Client: The target is a rhodanese-related sulfurtransferase from Actinomycetes, and the site is a patch of loops with neighbouring helices and a strand.

Target sequence: MTARIGRDELKAAIDAGTVTVVDALGGEYYAKQHLPGAVPLVAADVDAQAPALLPDRGAAIVTYCSNPACPNSGQVADRLTALGYTHVRKYREGIEDWVSAGLPTESA

Starting nanobody: QVQLQESGGGLVQPGGSLRLSCAASGFTVRDYLMSWVRQAPGEGREWVSVIRPRGGRTYYVDSVKGRFTIARDNVKNTLYLLMDSLKSDDTAVYYCAKYGLDSSYKAQFYWGQGTQVTVSS

Backbone model:
């Protein structure tokens, strides 16, 4: 259901500042390594935190987690869509793909 | 010890301008999502503006678009809200907020103590 975005398109969007990137792992995983500029938001916190964190329902949003087997990014995307966010996409390959391509990450 | 100290509020006439400041300590403003939130007397809190980490995008609630500008100064580690064309409906306590992980790795907002903005004739 949720539209997907590939690594190279996501990198271009991050570099251009045209997307909000949501790390669906959060916690210690986010603290140790996340995509540049990503904000942590786990599925359990979406309903409470998203209105304040993502006030523009029309903003371009990308969710990601570890890899294609990880359900977290889809869960966050689904909850955002139910709240009325209209431009949510999933980076399905996740941070493992990003790191395997040698792209930079940040830590908290 | 995250600390946020707002200043720059005051009494201003309709159509006037103010610049709010939020001096931050215990973290680097550039690295976090930062926000301005306001609360009018007897009302709930209303999200006003958000700025994404680093050179990130800014967002505004519709009622302030074109009038307010969120910005940060990474050298002074300070967040700003530039308010122009102020209206009586902008009267509120304005809070600076930071979003990030606490020591237990839970993501949440940290709030300052607020600064009062009063717009009246």
């Amino acid at each position: 259901m949720t539209a997907r975005i590939g690594r190279d398109e996501l990198k271009a969007a991050i570099d251009a500042g045209t997307v909000t990137v949501v790390d669906a792992l959060g916690g210690e995983y986010y603290a140790k390594q996340h995509l540049p500029g990503a904000v942590p938001l786990v599925a359990a916190d979406v309903d409470a935190q998203a209105p304040a964190l993502l006030p523009d329902r029309g903003a371009a949003i990308v969710t990601y987690c570890s890899n294609p087997a990880c359900p977290n990014s889809g869960q966050v995307a689904d909850r955002l869509t139910a709240l009325g966010y209209t431009h949510v996409r999933k980076y399905r390959e996740g941070i493992e793909d990003w790191v395997s391509a040698g792209l930079p990450t940040e830590s908290a | 010890q995250v600390q946020l100290q707002e200043s720059g509020g005051g009494l201003v006439q309709p159509g006037g301008s103010l610049r709010l400041s939020c001096a931050a300590s215990g973290f680097t403003v550039r690295d976090y999502l930062m926000s301005w939130v306001r609360q009018a007397p007897g009302e709930g809190r209303e999200w006003v503006s958000v700025i994404r980490p680093r050179g990130g995008r800014t967002y505004y609630v519709d009622s302030v678009k074109g009038r307010f500008t969120i910005a940060r100064d990474n050298v002074k580690n300070t967040l700003y809200l530039l308010m122009d064309s102020l209206k009586s409906d902008d009267t509120a306590v304005y809070y600076c907020a930071k979003y990030g992980l606490d020591s237990s790795y839970k993501a949440q907002f940290y709030w300052g103590q607020g600064t009062q903005v009063t717009v009246s004739s």

How do they meet?

Consultant: Every structure and binding effect discussed here is predicted by computation, not measured. The binder's Leu33, Tyr99 and Phe109 cover a hydrophobic patch around target Val39, Pro40 and Leu53. CDR2 lies by target Thr20 and Pro55, while CDR3 reaches toward target Glu28. Numbering runs sequentially along each chain, not by an antibody scheme.

Client: What does the first step, R57I, do?

Consultant: Predicted affinity increases, making this the current lead. In CDR2, Arg57 hydrogen-bonds to the backbone of target Thr18, whereas isoleucine only grazes Gly17 and Thr18. Binder Arg52 gains a hydrogen bond to the target's Gly17 backbone, so the benefit may be indirect.

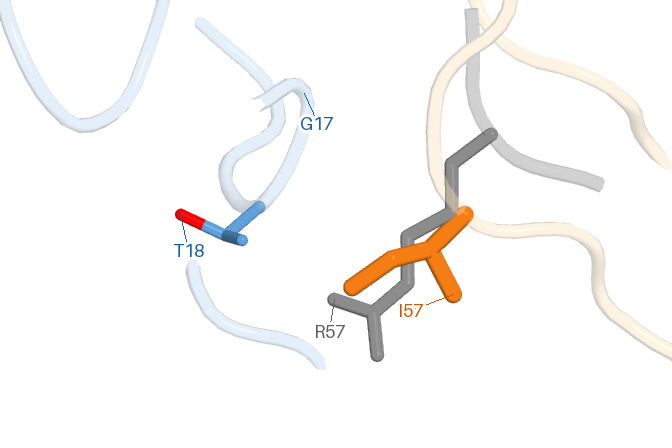
R57I beside target Gly17 and Thr18, with the old side chain gray, the new one orange and target residues blue. Here and below, any dashes link polar atoms that lie close in one sampled model; the text goes by what most predictions agree on, which may be fewer bonds.

Client: And A107S, in CDR3?

Consultant: Predicted binding is weaker, so alanine stays. Ala107 rests against target Pro40. Serine loses that contact, although its backbone and binder Tyr99 both hydrogen-bond to target Gln49. A small nonpolar group probably suits the proline ring better than a hydroxyl does.

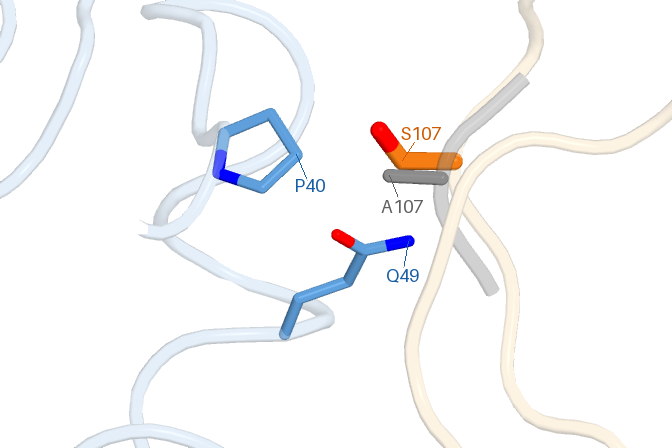
A107S with target Pro40 and Gln49.

Client: What about G55I+I57R+T58R+A107P?

Consultant: It is far inferior by the score and is dropped. In the binder, Ile55 brushes target Ile14 and Asp15, Arg57 bonds to the target's Gly17 backbone, and Arg58 finds no lasting partner. Pro107 still meets target Pro40, but binder Pro53 leaves target Val39. This step cannot assign blame to one mutation.

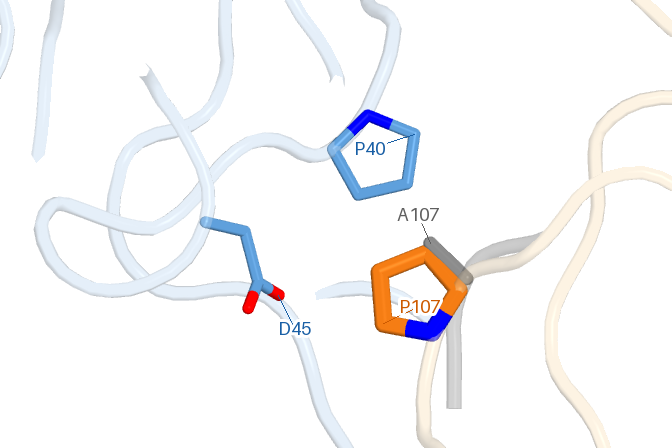
A107P with target Pro40 and Asp45.

Client: How does Y59W+L101T+Y105R+Q108Y fare?

Consultant: Predicted affinity decreases sharply, and the current lead stands. Beforehand, binder Tyr59 lies on target Pro55 and Asp56, Leu101 on target Tyr30, Ala31 and Pro40, and Tyr105 on target Gly27, Glu28 and Ala31, while Gln108 skims target Gln49. The mutant cannot be placed reliably, so it is only a guess that polar replacements spoil CDR3's packing.

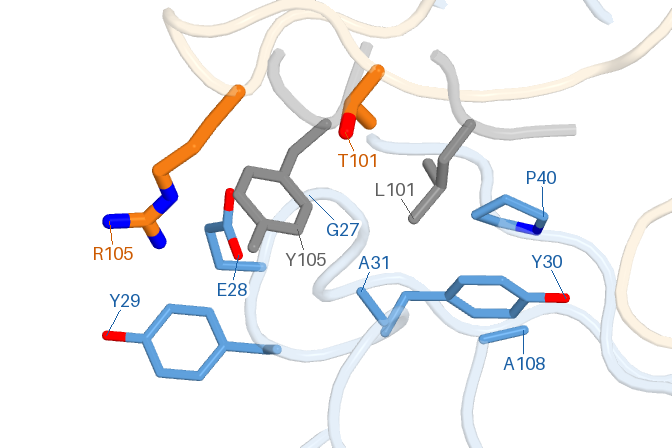
L101T and Y105R with target residues including Glu28, Tyr30, Ala31 and Pro40.

Client: And Y105L alone?

Consultant: Predicted binding is essentially unchanged, and tyrosine is retained. Leucine keeps the contacts with target Gly27 and Glu28 but not Ala31, and binder Tyr59 slips off target Asp56. The aromatic ring seems dispensable here.

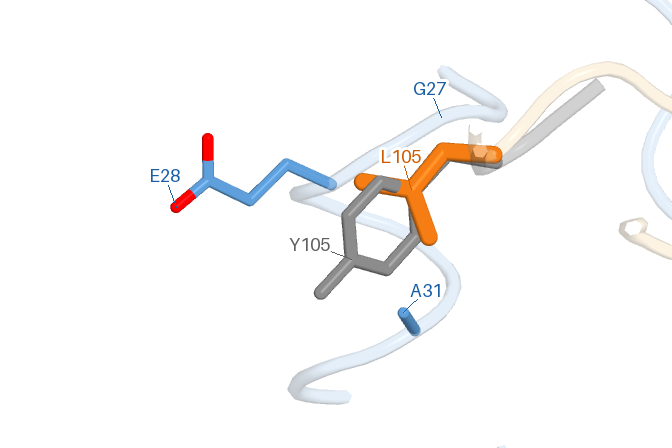
Y105L with target Gly27, Glu28 and Ala31.

Client: What comes of P53M+Y59V+Y105H+A107W?

Consultant: Predicted binding is much weaker, so none is kept. The bulky Trp107 spreads beyond target Pro40 to residues including Gly27 and Tyr30, and His105 hydrogen-bonds to target Glu28. However, binder Leu101 loses target Tyr30 and Ala31, Met53 gives up proline's seat on target Gly37 and Val39, and Val59 holds only target Pro55. The new contacts may come at the expense of better-fitting ones.

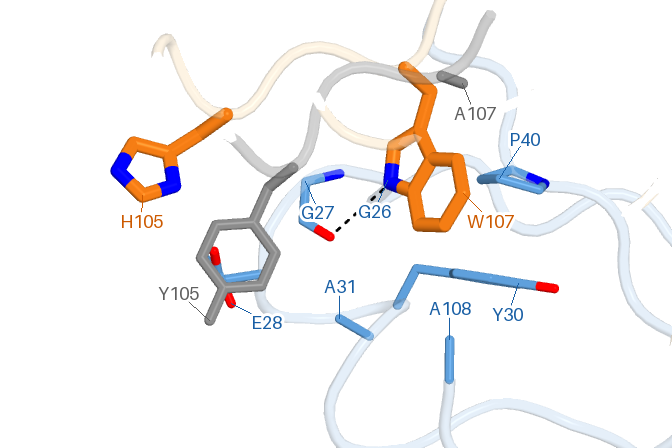
A107W and Y105H with target residues including Gly27, Glu28, Tyr30 and Pro40.

Client: What about R54K+G56N+Y99H+L101I?

Consultant: This set is far inferior by the score and is discarded. In the current lead, binder Arg54 forms a salt bridge with target Glu106, and Gly56 has no stable contact. Binder Tyr99 sits on target Val39, Pro40 and Leu53 and bonds to the Pro40 backbone, with binder Leu101 also on that proline. Histidine might lack tyrosine's reach, but there is no trustworthy model of the mutant complex to check.

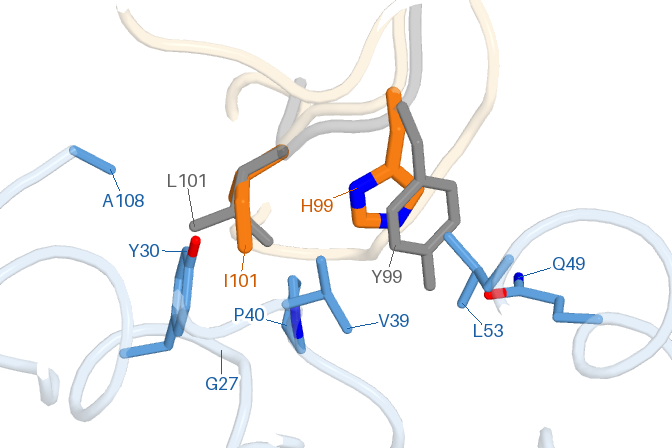
Y99H and L101I with target residues including Tyr30, Val39, Pro40 and Leu53.

Client: And A107P by itself?

Consultant: Predicted affinity decreases greatly, so Ala107 remains. Proline leaves target Pro40 and only grazes Asp45 and Gln49. Binder Leu33 also loses target Leu53, and binder Pro53 loses target Val39. Proline restricts the backbone and lacks an amide hydrogen, which may reshape CDR3 and shift the binder.

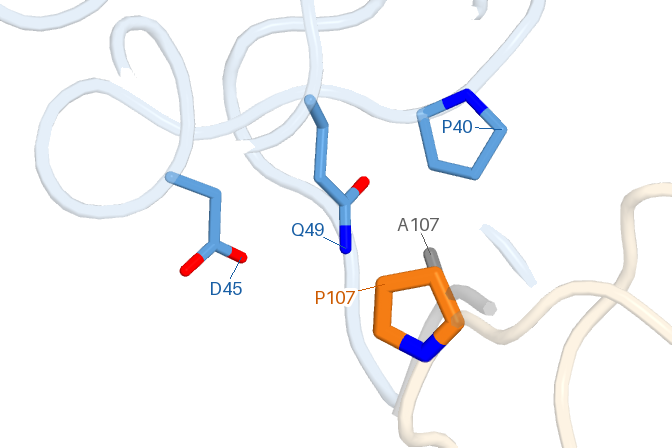
A107P with target Pro40, Asp45 and Gln49.

Client: What does R52Y do in CDR2?

Consultant: Predicted binding is much stronger, and this becomes the current lead. Arg52 hydrogen-bonds to target Gly17, Val19 and Thr20. Tyrosine instead lies against target Thr20 and Val39 and bonds to the Leu53 backbone. Binder Tyr59 gains packing and a hydrogen bond with target Thr20, and framework Trp47 reaches target Pro51. A ring with a polar tip plausibly suits this largely nonpolar surface with exposed backbone.

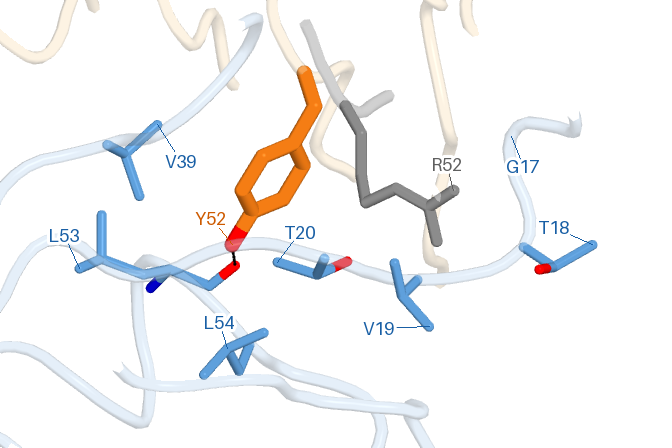
R52Y with target residues including Gly17, Thr20, Val39 and Leu53.

Client: And S104D?

Consultant: It is about level by the score, so serine stays. Neither residue at this CDR3 position makes lasting contact with the target.

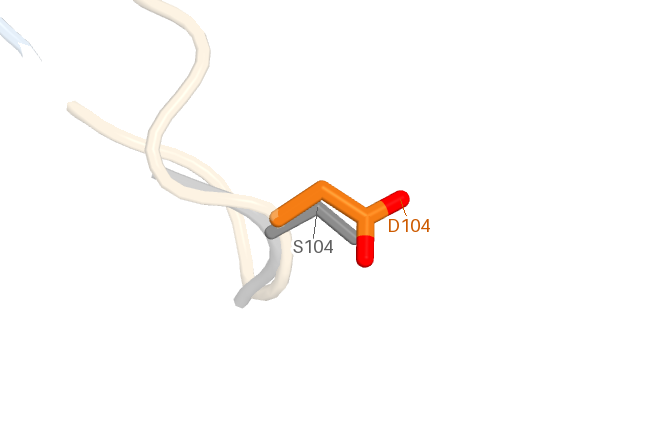
S104D, with no target residue near enough to draw.

Client: How about L33I, in CDR1?

Consultant: Predicted affinity decreases steeply, and the mutation is dropped. Both isomers touch target Val39 and Leu53. Binder Tyr99 picks up target Val39, but binder Pro53 loses it, and Tyr59 stops resting on target Thr20. Branching nearer the backbone may disturb the surrounding fit, though the contacts hardly explain so large an effect.

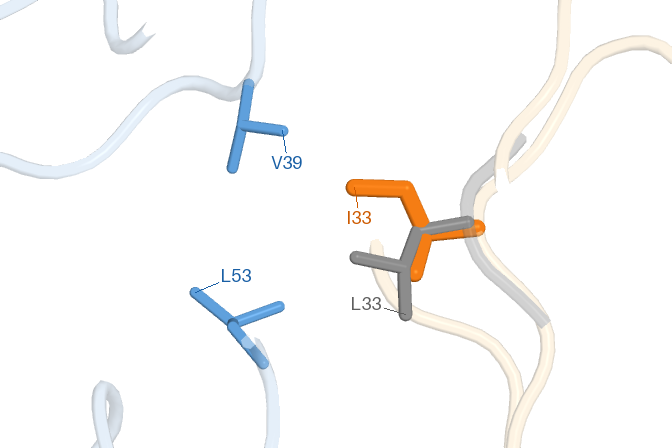
L33I with target Val39 and Leu53.

Client: What happens with Y32H+L33P+G55A+Q108R?

Consultant: The combination is superior by the score, and all four enter the current lead. Pro33 keeps leucine's contacts with target Val39 and Leu53. His32, like the tyrosine, has no steady partner, Ala55 now brushes target Gly17, and Arg108 skims target Gln49 as glutamine does. Some contacts vanish, including binder Tyr52's with target Val39 and Tyr59's hydrogen bond to target Thr20. The contacts don't explain the gain, and no single mutation can take credit.

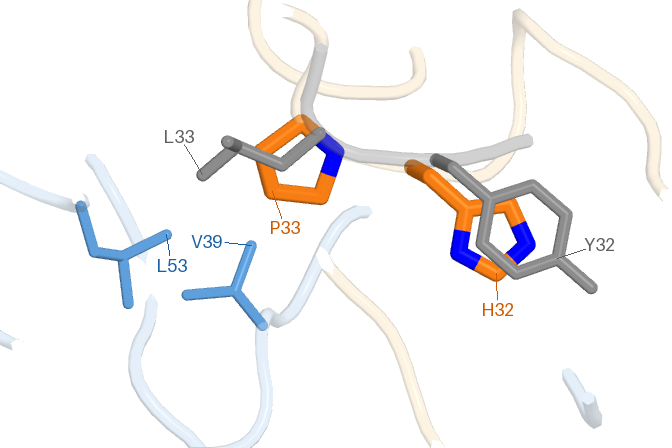
L33P and Y32H with target Val39 and Leu53.

Client: And R108K?

Consultant: Predicted affinity holds about steady, so arginine stays. Both positive side chains only just reach target Gln49, suggesting a peripheral position.

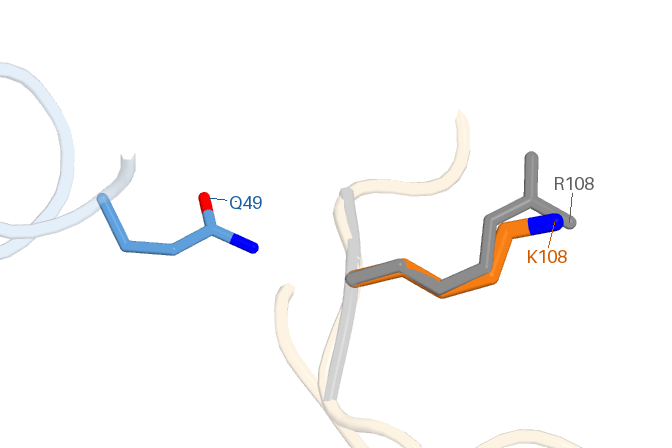
R108K with target Gln49.

Client: What does P33K do?

Consultant: Predicted binding is far weaker, and proline is kept. Lysine still meets target Leu53 and bonds to the Ala52 backbone, but it leaves Val39, and binder Phe109 loses target Leu53. A long, charged side chain probably fits this hydrophobic patch poorly.

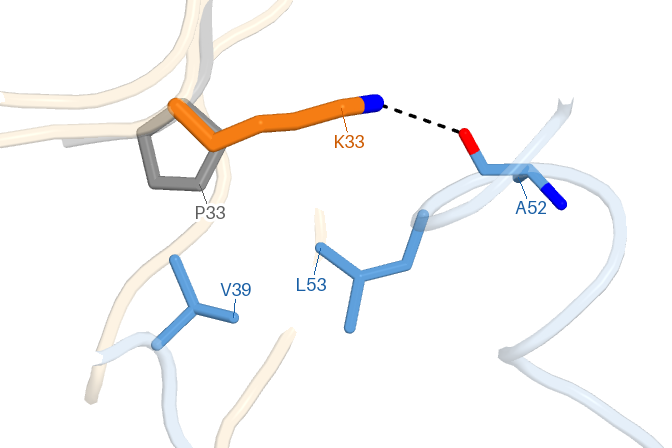
P33K with target Val39, Ala52 and Leu53.

Client: How about Y52L?

Consultant: It is inferior by the score, so Tyr52 remains. In the current lead, tyrosine contacts target Thr20 and Leu54 and bonds to the Leu53 backbone. Leucine keeps only Thr20. Binder Tyr59 regains its hydrogen bond to target Thr20, but that apparently cannot replace the ring's reach and hydroxyl.

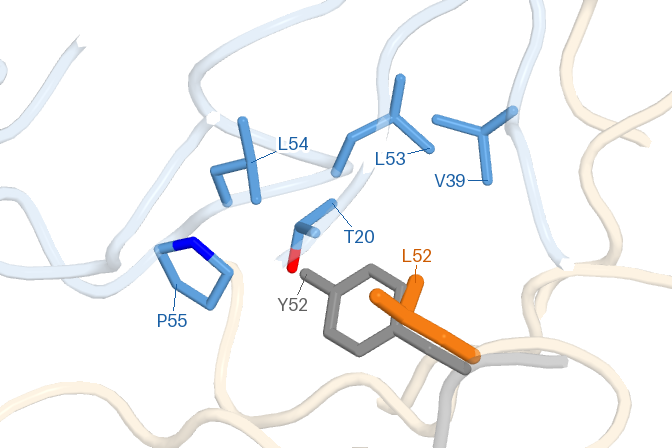
Y52L with target residues including Thr20, Leu53 and Leu54.

Client: And S104D on this current lead?

Consultant: Predicted binding again hardly changes, and serine is retained. The position still has no steady target contact, so the added charge presumably has nothing to act on.

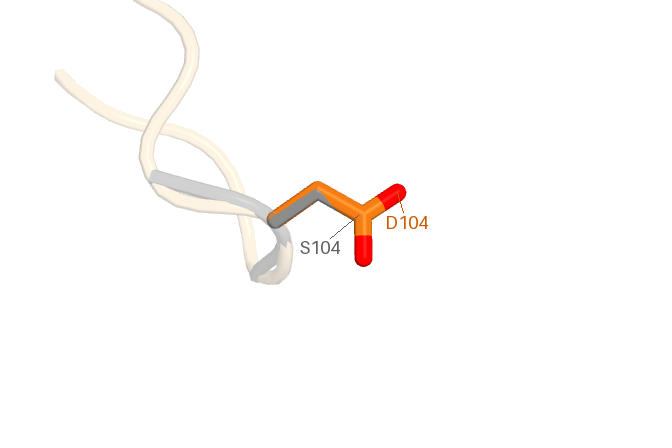
S104D, with no target residue within drawing range.

Client: Which design is best overall?

Consultant: The one carrying Y32H+L33P+R52Y+G55A+R57I+Q108R. Its predicted binding is much stronger than the starting design's, and its interface is modelled with confidence.

Its sequence: QVQLQESGGGLVQPGGSLRLSCAASGFTVRDHPMSWVRQAPGEGREWVSVIYPRAGITYYVDSVKGRFTIARDNVKNTLYLLMDSLKSDDTAVYYCAKYGLDSSYKARFYWGQGTQVTVSS

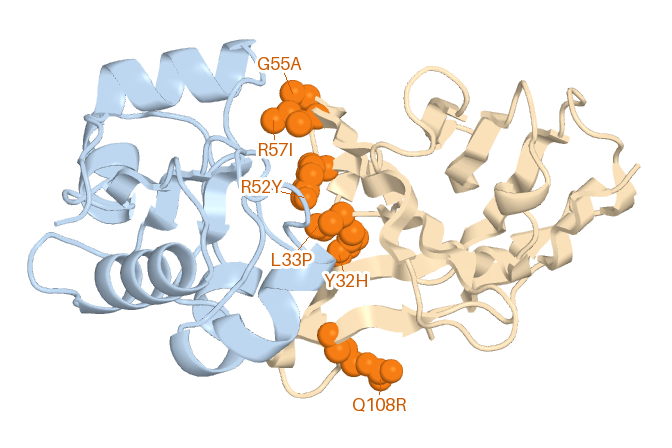
The whole final complex, with the target pale blue, the binder pale orange and side chains that differ from the start as orange spheres.

Client: So what does this target want from a binder?

Consultant: The predictions favor closely fitted nonpolar cover over target Val39, Pro40 and Leu53, supplied by binder Pro33, Pro53, Tyr99, Leu101 and Phe109. Position 33 accepts leucine, or proline alongside its companion mutations, but not isoleucine or lysine. At binder position 52 they favor tyrosine, which combines packing with a hydrogen bond to the target backbone, as Tyr99 does. They also prefer isoleucine to arginine at 57, and alanine to serine or proline at 107.

Around that core, binder Arg54 pairs with target Glu106 and Tyr59 covers target Pro55, though neither is mutated alone. Binder positions 104, 105 and 108 tolerate the single swaps tried, without gain. The predictions argue against putting charge on the hydrophobic patch, stiffening CDR3 at 107, or replacing several packing residues at once.